# Mutating a minibinder against a HIRAN domain-containing protein

The starting design is a helical minibinder of 73 residues with no reliably predicted seat on its target, a HIRAN domain-containing protein from Bacteroidia. All structures here are computed, and every binding effect is a prediction drawn from them, not a measurement.

Target sequence: MKTKKRHYINFDIAGFSYWEGCEVFNELKIGTELTLNREEDNKFDPYAVAIYYGDAKLGFIPRTANHEISKFLELGHAALFEVRINRITPDAHTENQVGVIVYIKPAQ

Starting design: GEELAKLSDEELERAIERAFREARRRRASEEELKELFRAFLKFARKQGASESVFERLQRLYLEAIEEARRREQ

The predicted pose of the binder on its target:
């Protein structure tokens, strides 16, 4: 039996208006894959995880949802996660414009 | 850009508004609009600007870039 990826968590990108998301907004679609990078030097949140589309920083995983992912990333397990856009609402408040879903991938 | 003076939120919002209004009037390209956005984004972060400045910047940029894209179609 082939093991399927599993839904883990979903959230809205925090701080979207503070970063480069607007420059790439027309490229962002439902299903677009995103990447995660820890910001271990972030003096406001040592668990901070930034979200990227290519070289464009889109914002962060909300503080309420970042602890476990941050720990796995710290230990080099970024490949565990598949991160995709699951909602785009351009007319919403900037904190609610882009929804993200995270899956946990099966081993290998 | 050039070195910029320290500005309040209100002064920064007005500067952004003027810059995008002028860029639209002279039919700035998509590339020029992105460069303008990047410059103000970096400056607003350095100033410690409040969230309203970033929201205003986003809206002005999106209006300008949409207009520029329509011209190229």

Each mutant is made from, and compared with, the working design, meaning the best binder so far.

## 1. R38H, L41E and E55Q

Do R38H, L41E and E55Q improve on the starting design?

No, predicted binding declines. Binder helix 2 loses a positive charge at 38 and trades a hydrophobic leucine for an acid at 41, while helix 3 loses an acid at 55. Neither design has a dependable placement, so contacts cannot explain the decline.

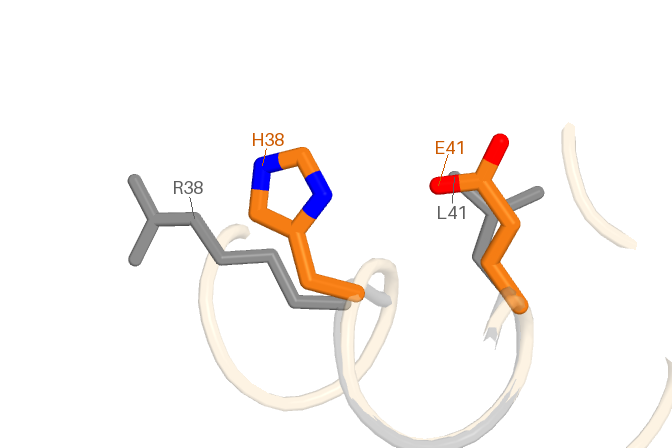
L41E and R38H, with the old binder overlaid on the new pose, old side chains gray and new ones orange; target residues, blue in close-ups, are too distant to appear. In every panel, a dashed line is a polar contact in that particular model; the discussion ignores those that don't recur across predictions.

## 2. E55L, Y61K and L62P

Do E55L, Y61K and L62P make the binder stickier?

No, it is predicted to be less sticky. All three lie in binder helix 3. Proline may disrupt that helix, and lysine replaces an aromatic ring, but there are no trustworthy contacts to check either explanation against.

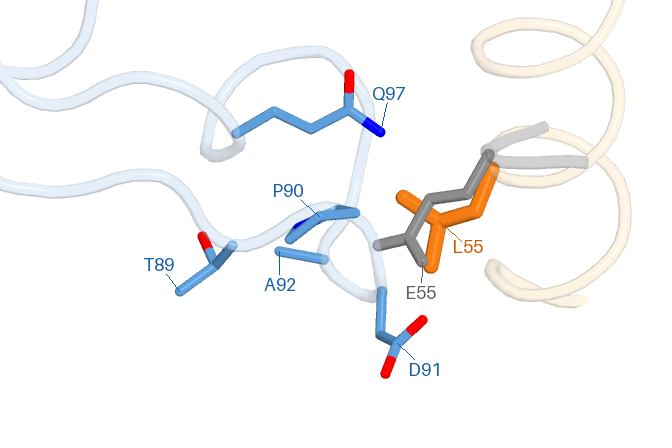
E55L near target Thr89 to Ala92 and Gln97, with the old binder overlaid on the new pose.

## 3. E55L

Might E55L alone be expected to bind more poorly?

No, binding should be similar. Swapping this acid for leucine leaves the binder's placement unresolved. The previous decline therefore probably involves Y61K, L62P or both.

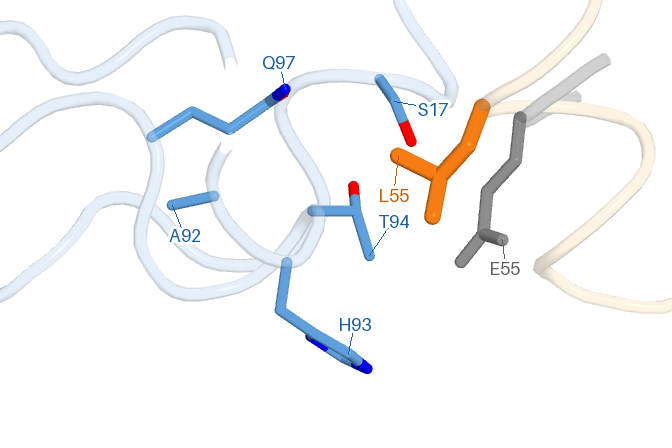
E55L with target Ser17, Ala92, His93, Thr94 and Gln97.

## 4. K34E, R45K and F54L

How does the K34E, R45K and F54L mutant compare with the working design?

It probably underperforms. Binder helix 2 has one charge reversed and an arginine replaced by lysine, while helix 3 loses an aromatic ring. No credible interface emerges to explain the result, and the starting design stays.

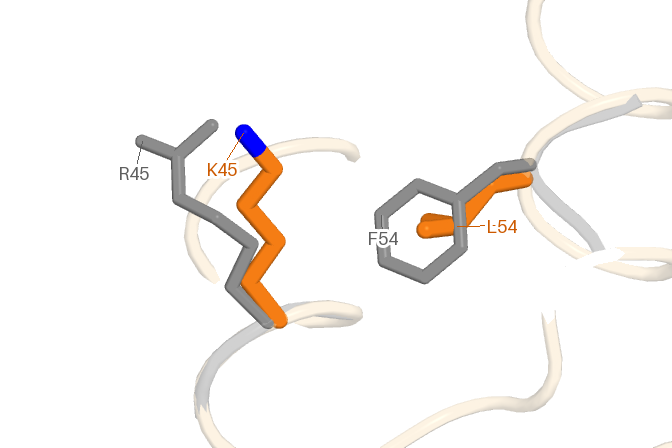
R45K and F54L, with the old binder overlaid on the new pose and no target residue in range.

## 5. E51L

How does binding shift, if at all, with E51L?

It shifts upward in the prediction. The binder now takes a definite position, with Leu51 of helix 3 resting against target Tyr18. Leucine plausibly suits that aromatic ring better than a charged glutamate, which is costly to shield from water. E51L joins the working design.

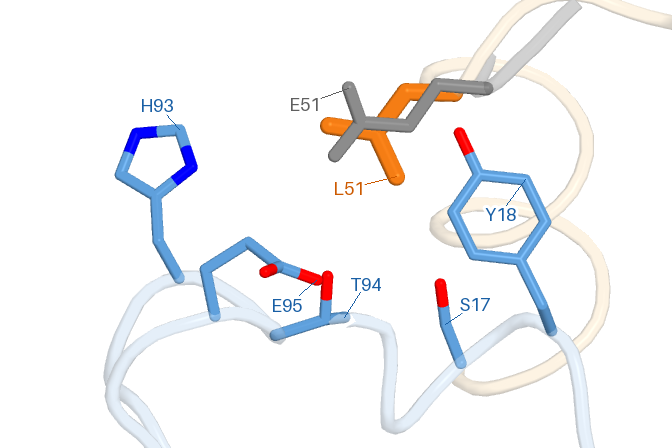
E51L with target Ser17, Tyr18, His93, Thr94 and Glu95.

## 6. L51F

Does L51F improve binding over the working design?

No, modeled binding declines. Where binder Leu51 meets target Tyr18, phenylalanine leaves the whole docking uncertain. Hydrophobicity alone seems insufficient: the larger, rigid ring may fit less well than a branched chain.

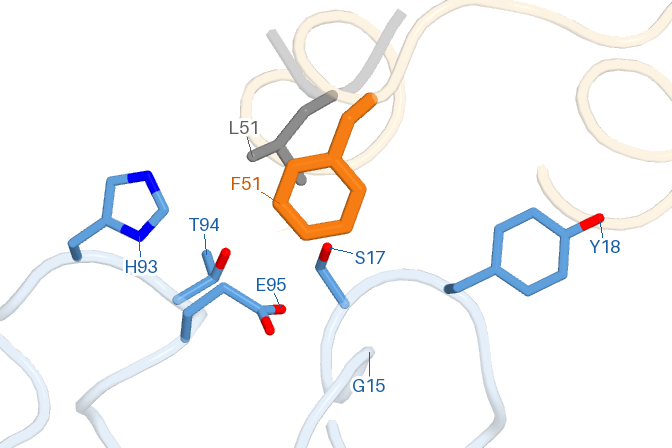
L51F with target Gly15, Ser17, Tyr18 and His93 to Glu95.

## 7. R38A

Does R38A make the binder stickier?

No, it is predicted to be far less sticky. Arg38, on binder helix 2, lies against target Glu23 and forms a salt bridge with it. Alanine has neither the reach nor the charge for this, which probably explains why the mutant finds no clear seat.

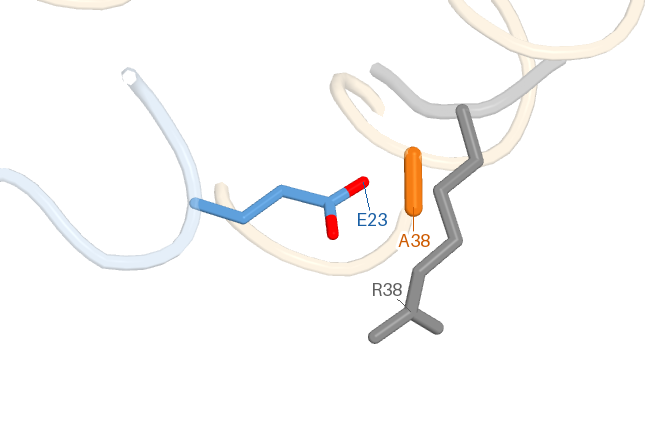
R38A with target Glu23.

## 8. K34F, R38L and L62Q

Might the K34F, R38L and L62Q mutant bind more poorly?

No, predicted binding is similar, although the binder sits differently. In the working design, Lys34 grazes target Glu23, Arg38 pairs with that acid, and Leu62 touches target Phe25. In the mutant, Phe34 lies against target Thr3, Arg6, Ile104, Lys105 and Pro106, Leu38 meets target Arg6 and Ile104, and Gln62 just reaches target Ala107.

The more hydrophobic helix 2 apparently offsets its lost salt bridge by using another surface. With no net gain, these mutations are left behind.

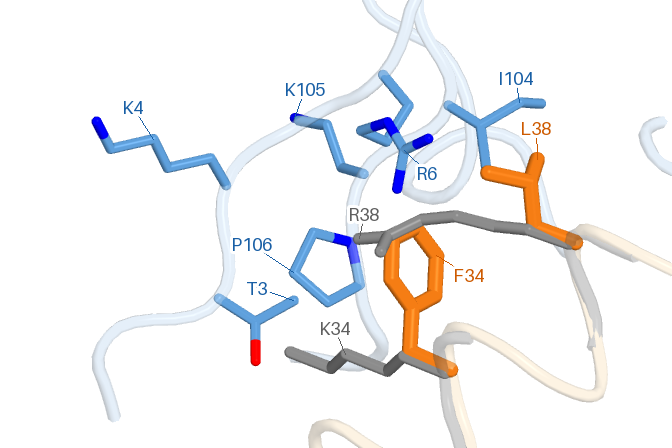
K34F and R38L with target Thr3, Lys4, Arg6 and Ile104 to Pro106, the old binder overlaid on the new pose.

## 9. K34E

How does K34E alone fare against the working design?

It probably underperforms by a wide margin. Binder Lys34 only brushes target Glu23, yet reversing its charge leaves no dependable docking. Repulsion between the acids is a likely cause, since charge can matter even where direct contact is slight.

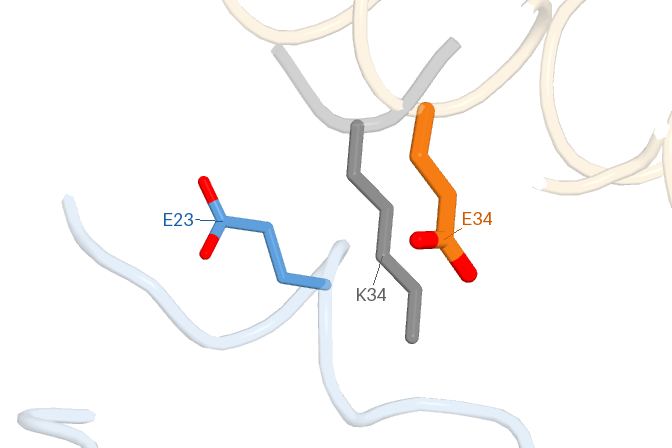
K34E with target Glu23.

## 10. R45N

Which way, if either, does R45N shift binding?

It shifts predicted binding downward. Arg45, on binder helix 2, hydrogen-bonds to the backbone of target Tyr18 and lies along target Trp19. Asparagine can donate hydrogen bonds too, but is probably too short for both jobs, and the mutant's placement is uncertain.

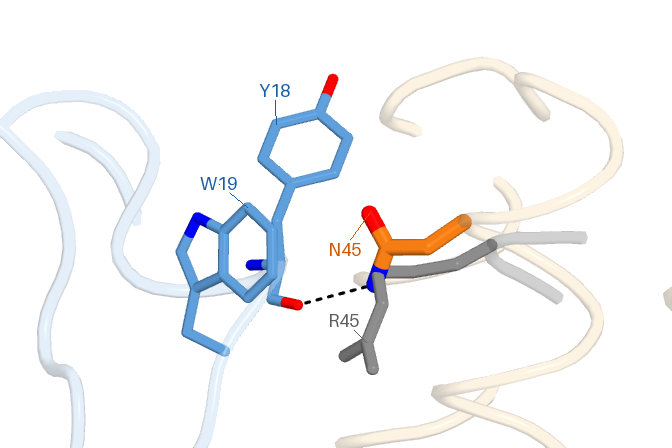
R45N with target Tyr18 and Trp19.

## 11. R38N, L41Y and Q58N

Do R38N, L41Y and Q58N improve binding?

No, computed binding declines sharply. Before mutation, binder Arg38 pairs with target Glu23, binder Leu41 nestles against target Tyr18 and Trp19, and binder Gln58 touches target Cys22 while hydrogen-bonding to target Gln97. Afterward, no arrangement is convincing. The asparagines may fall short and the tyrosine may crowd, but their effects cannot be separated.

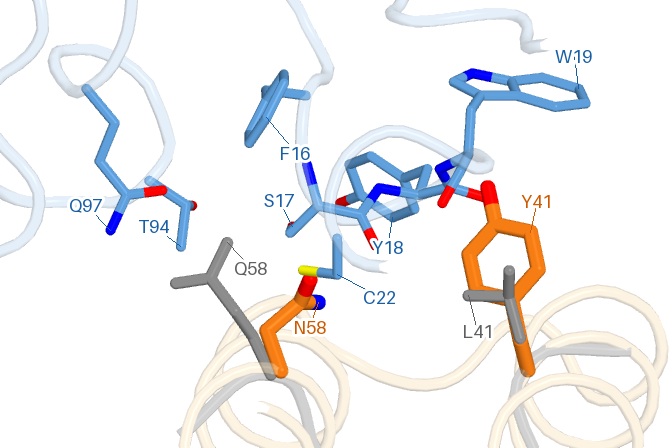
Q58N and L41Y overlaid on the earlier pose, with target Phe16 to Trp19, Cys22, Thr94 and Gln97.

## 12. E55W

Does E55W make the binder stickier?

No, it should be much less sticky. Glu55, on binder helix 3, hydrogen-bonds to target His93 and leans on target Thr94, whereas the mutant cannot be placed reliably. Leucine here is tolerated in the starting design, so tryptophan's bulk may be the trouble, though that design has no defined interface to lose.

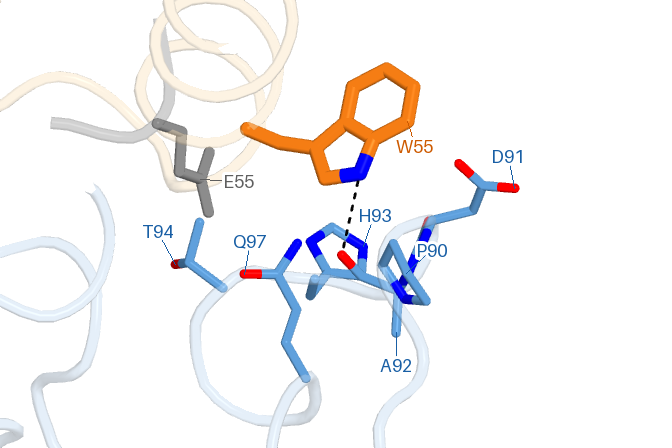
E55W with target Pro90 to Thr94 and Gln97.

## 13. E3N, I16A and R69K

Might E3N, I16A and R69K be expected to weaken binding?

No, the mutant is expected to bind far better. Binder positions 3, in a loop, and 16, in helix 1, have no lasting target contact before or after. In helix 3, Arg69 touches target Asn26, while Lys69 has no consistent partner.

Other contacts shift. Binder Lys34 now presses against target Glu23 and forms a salt bridge with target Asp55, and binder Arg38 settles against target Glu20. Meanwhile, binder Phe54 leaves target Ser17, binder Glu55 stops leaning on target Thr94, and binder Gln58 loses its hydrogen bond to target Gln97.

Closer engagement of the acidic patch may underlie the gain, but the contacts do not show how these mutations cause it or which matters. All three join the working design.

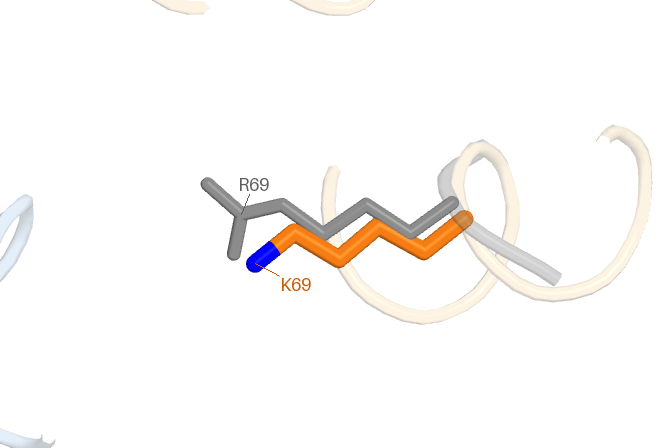
R69K, with the old binder overlaid on the new pose and no target residue near enough to draw.

## 14. F37S, R38I and F54M

How do F37S, R38I and F54M compare with the working design?

The mutant probably underperforms badly. Binder Phe37, on helix 2, covers target Cys22 and Glu23, and binder Phe54 meets target Tyr18. Binder Arg38 forms salt bridges with target Glu20, Glu23 and Asp55, plus a hydrogen bond to that aspartate's backbone. Removing both rings and the charge leaves no settled binding mode, plausibly because packing and attraction suffer together.

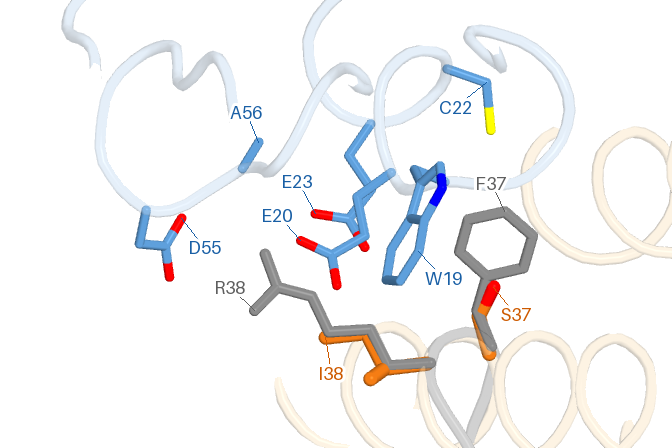
R38I and F37S overlaid on the earlier pose, with target Trp19, Glu20, Cys22, Glu23, Asp55 and Ala56.

## 15. F37V, L51H and Y61L

How does binding shift, if at all, with F37V, L51H and Y61L?

It shifts steeply downward in the prediction. Binder Phe37 and Tyr61 both lie against target Cys22 and Glu23, while binder Leu51 contacts target Tyr18 and Thr94. The mutant has no well-defined position. Valine and leucine may cover less surface than the rings, and histidine adds polarity, but none can be blamed alone.

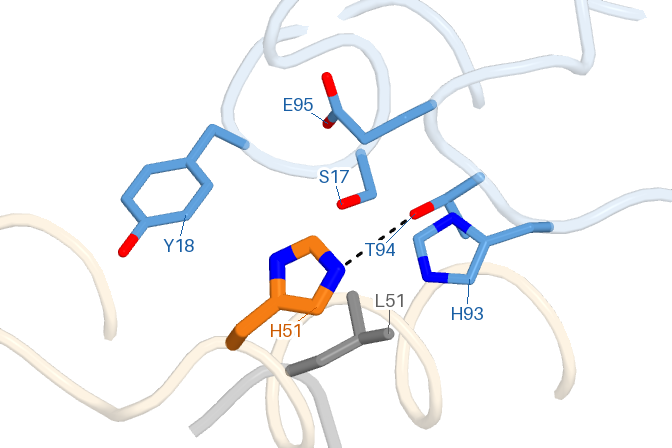
L51H with target Ser17, Tyr18, His93, Thr94 and Glu95.

## 16. F37R, R38S and Q58N

Does the F37R, R38S and Q58N mutant show improved binding?

No, predicted binding falls greatly. The mutations remove binder Phe37's ring from target Cys22 and Glu23, take binder Arg38 from the acidic patch, and shorten binder Gln58, which touches target Cys22 and hydrogen-bonds to the backbone of target Ser17. Docking becomes uncertain, so an arginine one position earlier apparently cannot make up for these losses.

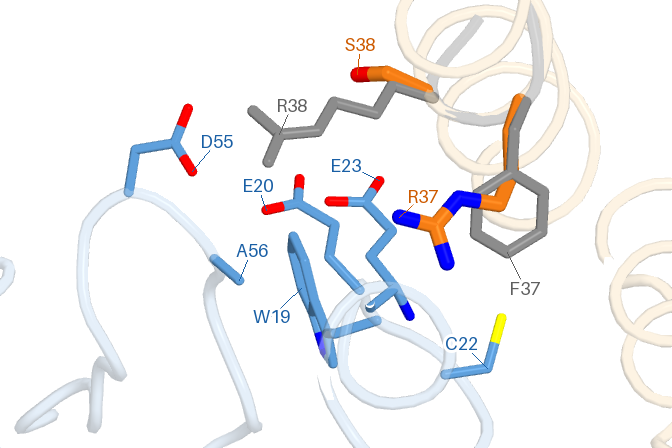
F37R and R38S overlaid on the earlier pose, with target Trp19, Glu20, Cys22, Glu23, Asp55 and Ala56.

## 17. L51E

Does L51E, restoring the original glutamate, make the binder stickier?

No, it is predicted to be less sticky. The binder stays docked and its Glu51 hydrogen-bonds to target Thr94, but leucine's packing against target Tyr18 and Thr94 is gone. The polar bond seems not to repay that loss, so Leu51 stays.

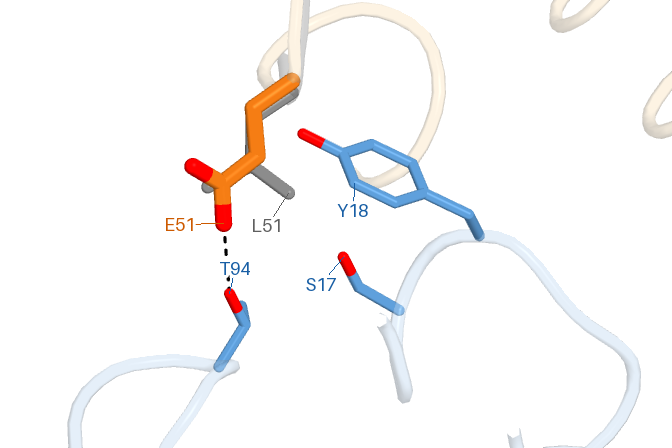
L51E with target Ser17, Tyr18 and Thr94.

## What this target wants from a binder

The best design is mutant 13, which carries E3N, I16A, E51L and R69K. It has a confidently modeled interface and is predicted to bind far better than the start.

Final design: GENLAKLSDEELERAAERAFREARRRRASEEELKELFRAFLKFARKQGASLSVFERLQRLYLEAIEEAKRREQ

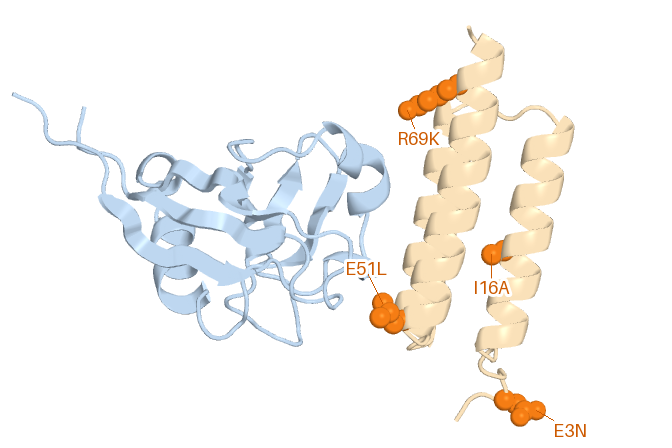
The final complex, with the target pale blue, the binder pale orange and side chains that differ from the start as orange spheres.

At this site, the predictions favor long, positive side chains at binder positions 34 and 38, facing the target's acidic patch of Glu20, Glu23 and Asp55. They favor leucine at 51, against target Tyr18 and Thr94, and arginine at 45, reaching target Trp19 and the backbone of target Tyr18.

The rest of the interface is tested only through combined mutations, so its preferences are less certain. It uses binder Phe37 and Tyr61 as aromatic cover for target Cys22 and Glu23, binder Phe54 against target Tyr18, binder Leu41 against target Trp19 and Glu20, and binder Gln58 as a polar link to the backbone of target Ser17.

The predictions disfavor glutamate at binder position 34, alanine at 38, asparagine at 45, phenylalanine or glutamate at 51, and tryptophan at 55. They also suggest that positions outside the main interface deserve attention, since changing them can alter how the same contact residues meet the target.